Researcher: An exposed leucine, met by aromatic side chains from the binder, marks this site on elongation factor P from the Patescibacteria group. The binder is a 94-residue miniprotein.

The target sequence, which may be a single domain, is: MVSTVDTSDIKKGLCIVFHDAPHVVVEKTFVSPGKGSAFYRTKLKNLKNGSVVEFTFKSGEKLQEADVEIQELQYLYPDGENLNFMNPRTYEQFTLPKDMAGGFFSLMKEGENYQVYLLDNQAIAIRPPLKVFLKVAHAEAGAKGNTVTGATKEVELETGHKVLVPIFIKEGDIVSVNVDSGDYVERVQE

The starting binder is: GEKKIKVDKDIELFVKDDGSVKVKYKGEEKYSGKVDKDGKVHLEFVLESTTLKDFLKIPRKVFKKLKKEGLQEEIKLYYRLYQAVLEYLKKRSQ

How do they fit together?

Modeller: Every structure and binding outcome here is a computed prediction, and none is a measurement. That leucine is target L76, on a surface made mostly of strands, and the binder covers it with two helices. From the first, F63 lies against target L76 and Y77, while R60 and K64 rest on Y77 and form salt bridges to E110 and D79, respectively. From the second, Y79 and Y82 meet target L76, with Y79 also reaching Q74, M86, P88 and Y91. Polar contacts surround this patch.

Researcher: What does the binder swap Y82F do?

Modeller: Computed binding goes down. Y82 rests against target L76, and although phenylalanine keeps the ring, the mutant has no reliable placement on the target. The missing hydroxyl seems to matter, but the contacts don't show why. The starting sequence remains the working design.

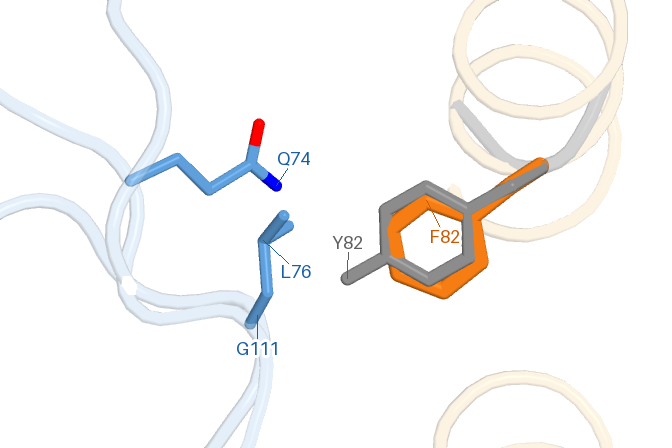
Y82F overlaid on the earlier pose, with the old side chain gray, the new one orange and target Q74, L76 and G111 blue. Here and below, any dashes link polar atoms that lie close in one sampled model; the description keeps to bonds found in a majority of the models.

Researcher: And F63I, in the first helix?

Modeller: It is predicted to destabilize the complex severely. F63 spans target L76 and Y77, and with isoleucine the binder's position becomes uncertain. Both side chains are hydrophobic, so I infer that this spot needs the breadth of a phenyl ring as well as its nonpolar character.

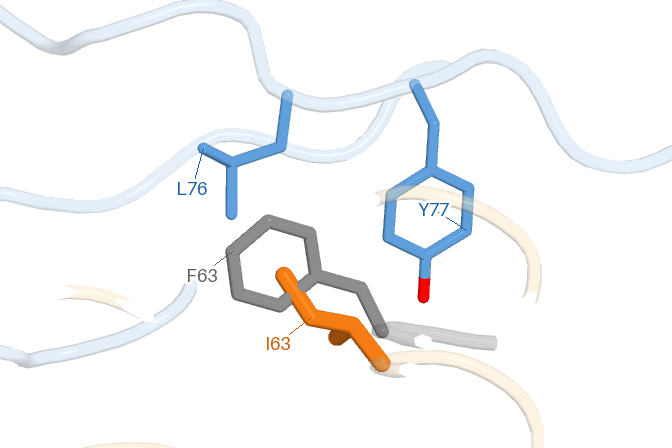
F63I superimposed on the earlier pose beside target L76 and Y77.

Researcher: How about K53E, in the same helix?

Modeller: Computed binding goes up, and this mutant becomes the working design. Neither lysine nor glutamate makes a lasting contact with the target. Reversing the charge might ease repulsion within a lysine-rich helix, but the interface itself offers no explanation.

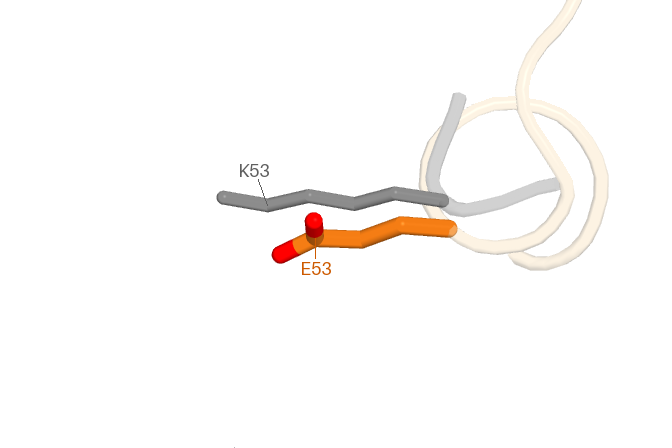
K53E, with no target residue near enough to draw.

Researcher: What happens with L86I?

Modeller: That swap is predicted to impair binding, so L86 stays. From the second helix, leucine settles against target G111, whereas isoleucine only grazes G111 and Q74. Glycine has no side chain to extend toward a partner, and moving the branch closer to the binder's backbone may leave the fit too loose.

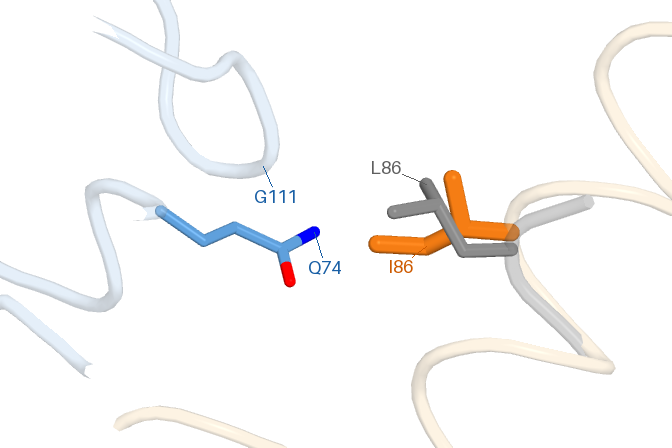
L86I next to target Q74 and G111.

Researcher: What about V35I/F63H together?

Modeller: Computed binding drops sharply, and neither swap is kept. V35, in the binder's fourth strand, has no persistent target contact, while F63 covers target L76 and Y77. The mutant has no dependable bound arrangement. I suspect the smaller, more polar histidine ring, given the F63I result, but the pair doesn't separate the two effects.

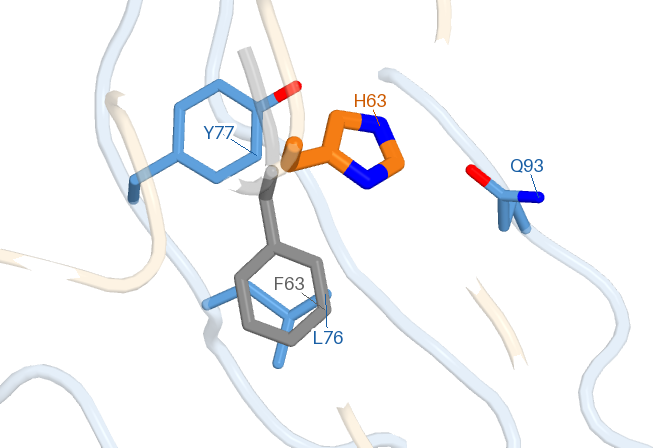
F63H laid over the earlier pose, with target L76, Y77 and Q93.

Researcher: How does Y82Q fare?

Modeller: It is predicted to impair binding greatly. Glutamine trades the packing on target L76 for a hydrogen bond to Q74. The first helix changes its contacts too: binder F63 gains target M86 but loses Y77, and binder K64 comes away from Y77 and D79. The new hydrogen bond apparently cannot make up for a ring that helps seat the whole binder.

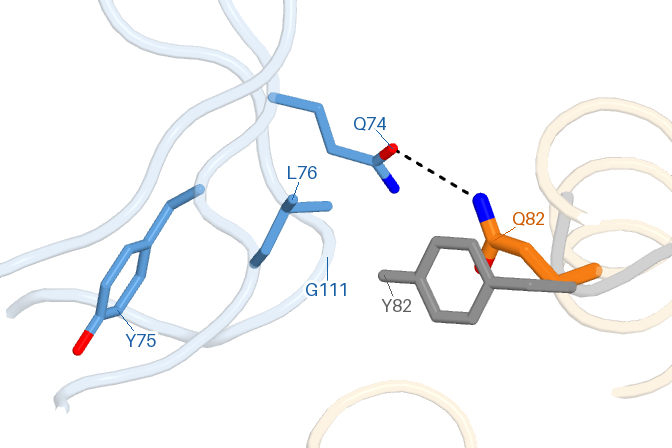
Y82Q among target Q74, Y75, L76 and G111.

Researcher: What comes of K30V/E44K?

Modeller: The pair is predicted to stabilize the complex, and both swaps join K53E in the working design. They sit in the binder's fourth and fifth strands, with no sustained target contact before or after. Valine generally suits strands, so a better supported fold is plausible, but neither swap can be credited alone.

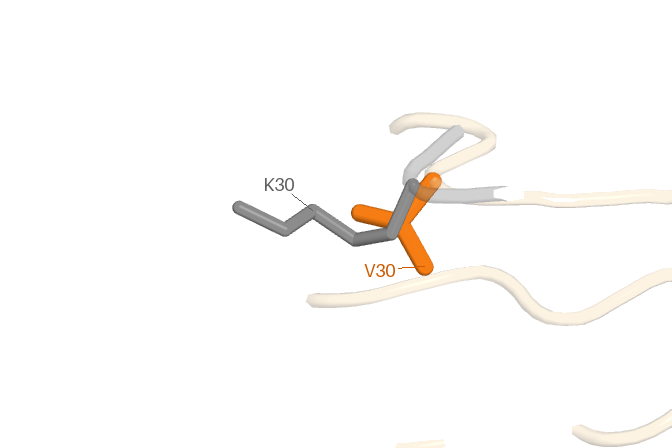
K30V, with no target residue within drawing distance.

Researcher: And K91R?

Modeller: Computed binding is essentially unchanged, so K91 stays. This position near the end of the second helix holds no steady contact with the target as either residue, and the positive charge is preserved.

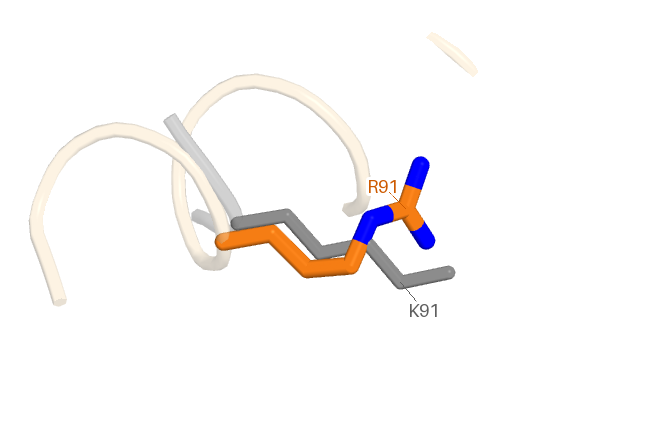
K91R, with no target residue close enough to appear.

Researcher: What does I75R do?

Modeller: It is predicted to destabilize the complex. In the working design, I75 in the second helix leans on target Q93. Arginine lies against target M86 instead, and the hydrogen bonds from binder K67 to target N84 and from binder Q72 to target Q93 disappear. A long, charged side chain probably disturbs an edge where compact isoleucine fits.

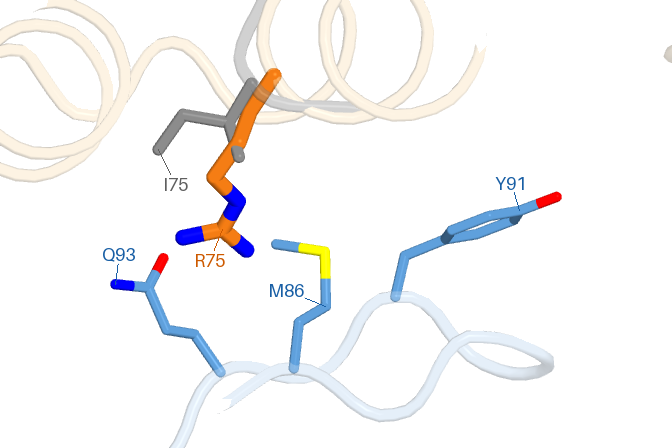
I75R near target M86, Y91 and Q93.

Researcher: What is the prediction for Y82V?

Modeller: Computed binding falls steeply, and no trustworthy pose emerges. Valine is probably too short to replace tyrosine against target L76, and it is less comfortable in a helix. Phenylalanine costs less here than glutamine or valine, which suggests that the ring does much of the work and the hydroxyl adds something more.

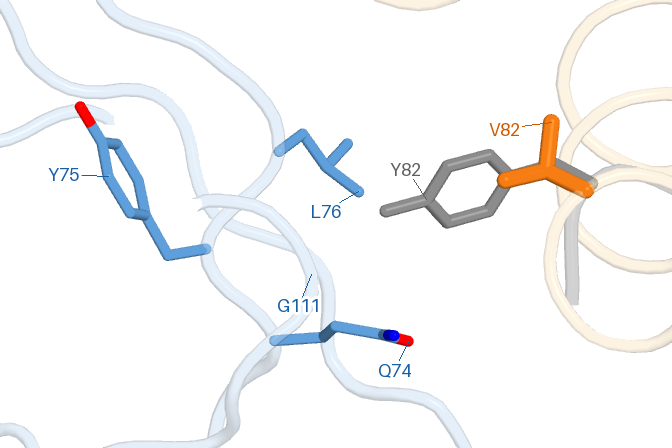
Y82V placed on the earlier pose, with target Q74, Y75, L76 and G111.

Researcher: How about R80M?

Modeller: Predicted binding holds about level, and the working design keeps R80. From the second helix, arginine both lies against target Y91 and hydrogen bonds to it. Methionine retains only the packing, so the long side chain's contact with the ring may matter more than the hydrogen bond or the charge.

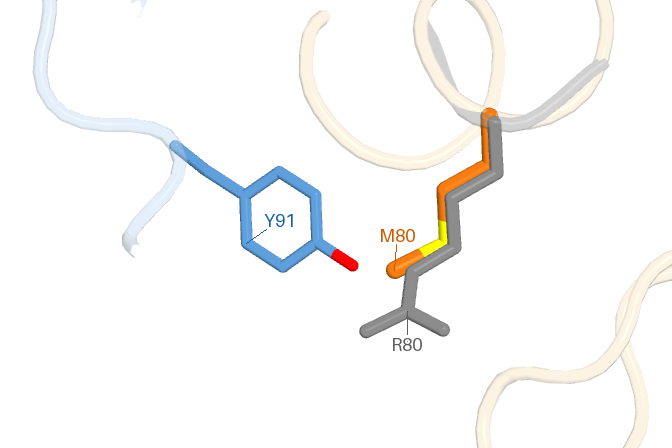
R80M beside target Y91.

Researcher: And R60Y?

Modeller: This mutant is predicted to destabilize the complex markedly. Tyrosine still rests on target Y77, but it cannot form arginine's salt bridge with E110. Over in the second helix, binder Q72 and I75 also lose hold of target Q93. My inference is that the charge pair helps set the binder's orientation, which packing on Y77 alone cannot do.

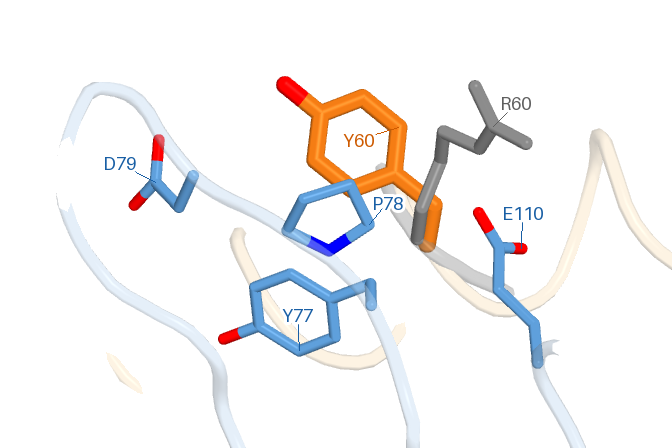
R60Y with target Y77, P78, D79 and E110.

Researcher: What follows from Y79V/R80W?

Modeller: Computed binding goes far down. Binder Y79 hydrogen bonds to target Q74 and nestles among Q74, L76, M86, P88 and Y91, with binder R80 also holding Y91. The mutant cannot be placed with any certainty. Valine would leave much of that surface uncovered, making it the likelier cause, but tolerance of methionine at 80 doesn't clear a bulky tryptophan.

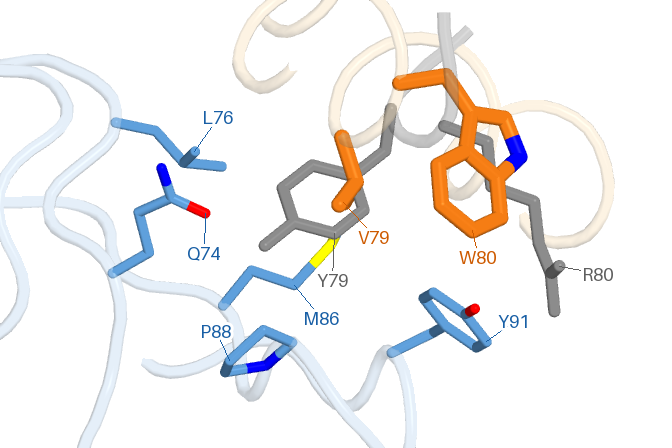
Y79V/R80W overlaid on the earlier pose, with target Q74, L76, M86, P88 and Y91.

Researcher: What about P59S?

Modeller: It is predicted to improve binding, and it enters the working design. Neither residue at this first-helix position engages the target steadily, and binder K76 even loses its packing on target Y91, so the contacts don't account for the gain. Proline lacks the backbone NH used in helical hydrogen bonds, and serine may let the helix settle better beside R60.

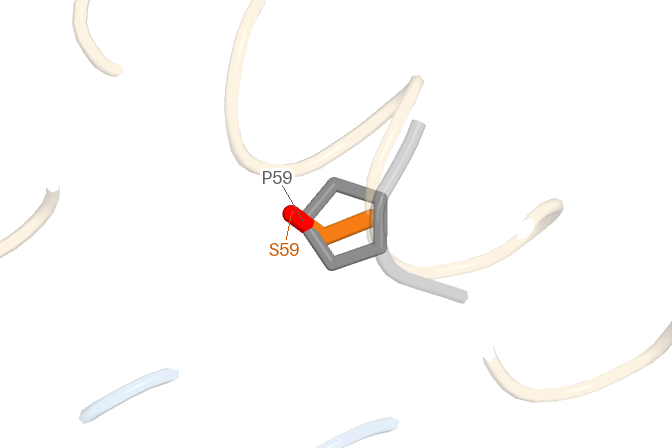
P59S, with no target residue near enough to show.

Researcher: How does L86K turn out?

Modeller: Computed binding goes down, and leucine is retained. Lysine still lies against target G111, so simply reaching it isn't sufficient. Taken with L86I, this suggests that the position prefers both leucine's shape and an uncharged tip.

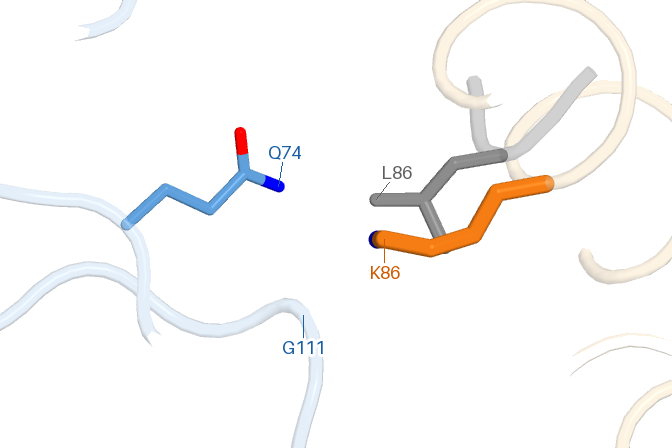
L86K alongside target Q74 and G111.

Researcher: What does Q72N change?

Modeller: Predicted binding stays about the same, and the swap isn't adopted. Q72, early in the second helix, hydrogen bonds to target Q93. Asparagine is a methylene shorter and only brushes that residue, which suggests that the bond contributes little.

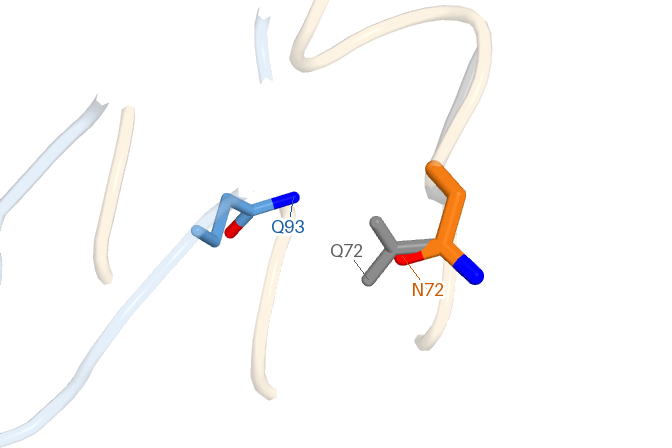
Q72N facing target Q93.

Researcher: And Q72F?

Modeller: Computed binding again hardly moves, so Q72 remains. Phenylalanine cannot make the hydrogen bond and has only glancing contact with target Q93. With a small amide and a large ring both tolerated, this looks like a permissive position.

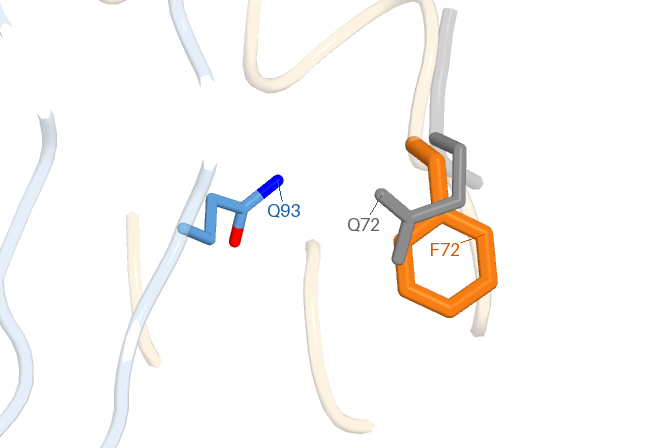
Q72F next to target Q93.

Researcher: Which design comes out best overall?

Modeller: The one carrying K30V/E44K/K53E/P59S, with this sequence: GEKKIKVDKDIELFVKDDGSVKVKYKGEEVYSGKVDKDGKVHLKFVLESTTLEDFLKISRKVFKKLKKEGLQEEIKLYYRLYQAVLEYLKKRSQ

Its computed binding is far above that of the start, and its interface is predicted with confidence. None of the retained swaps makes a steady target contact, so their benefit is presumably indirect. The central contacts persist while the edges shift. Binder L56 and I75 now rest on target E110 and Q93, respectively, and binder K64 packs against D79 without the salt bridge. Binder K76 and Q83 no longer hold target Y91 and Q74.

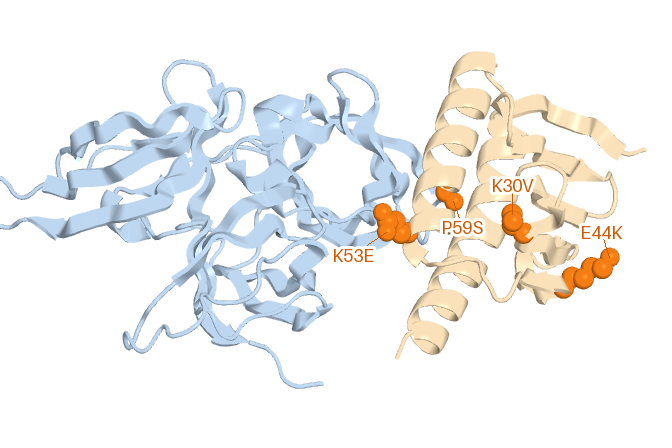
The whole final complex, with the target pale blue, the binder pale orange and the side chains that differ from the start as orange spheres.

Researcher: So what does this target want from a binder?

Modeller: The predictions favor aromatic cover around target L76: phenylalanine at binder position 63, tyrosine at 82 and probably tyrosine at 79, although that one changes only as part of a pair. They also favor arginine at 60 to pair with target E110, leucine at 86 against G111, and isoleucine over arginine at 75 beside Q93. Binder positions 72 and 80 can give up their hydrogen bonds at little predicted cost.

They disfavor shrinking the central rings or replacing them with polar side chains, removing the positive charge at 60, and adding one at 75 or 86. With those interface residues preserved, the predicted gains lie in the binder's supporting strands and first helix, at positions that make no steady contact with the target.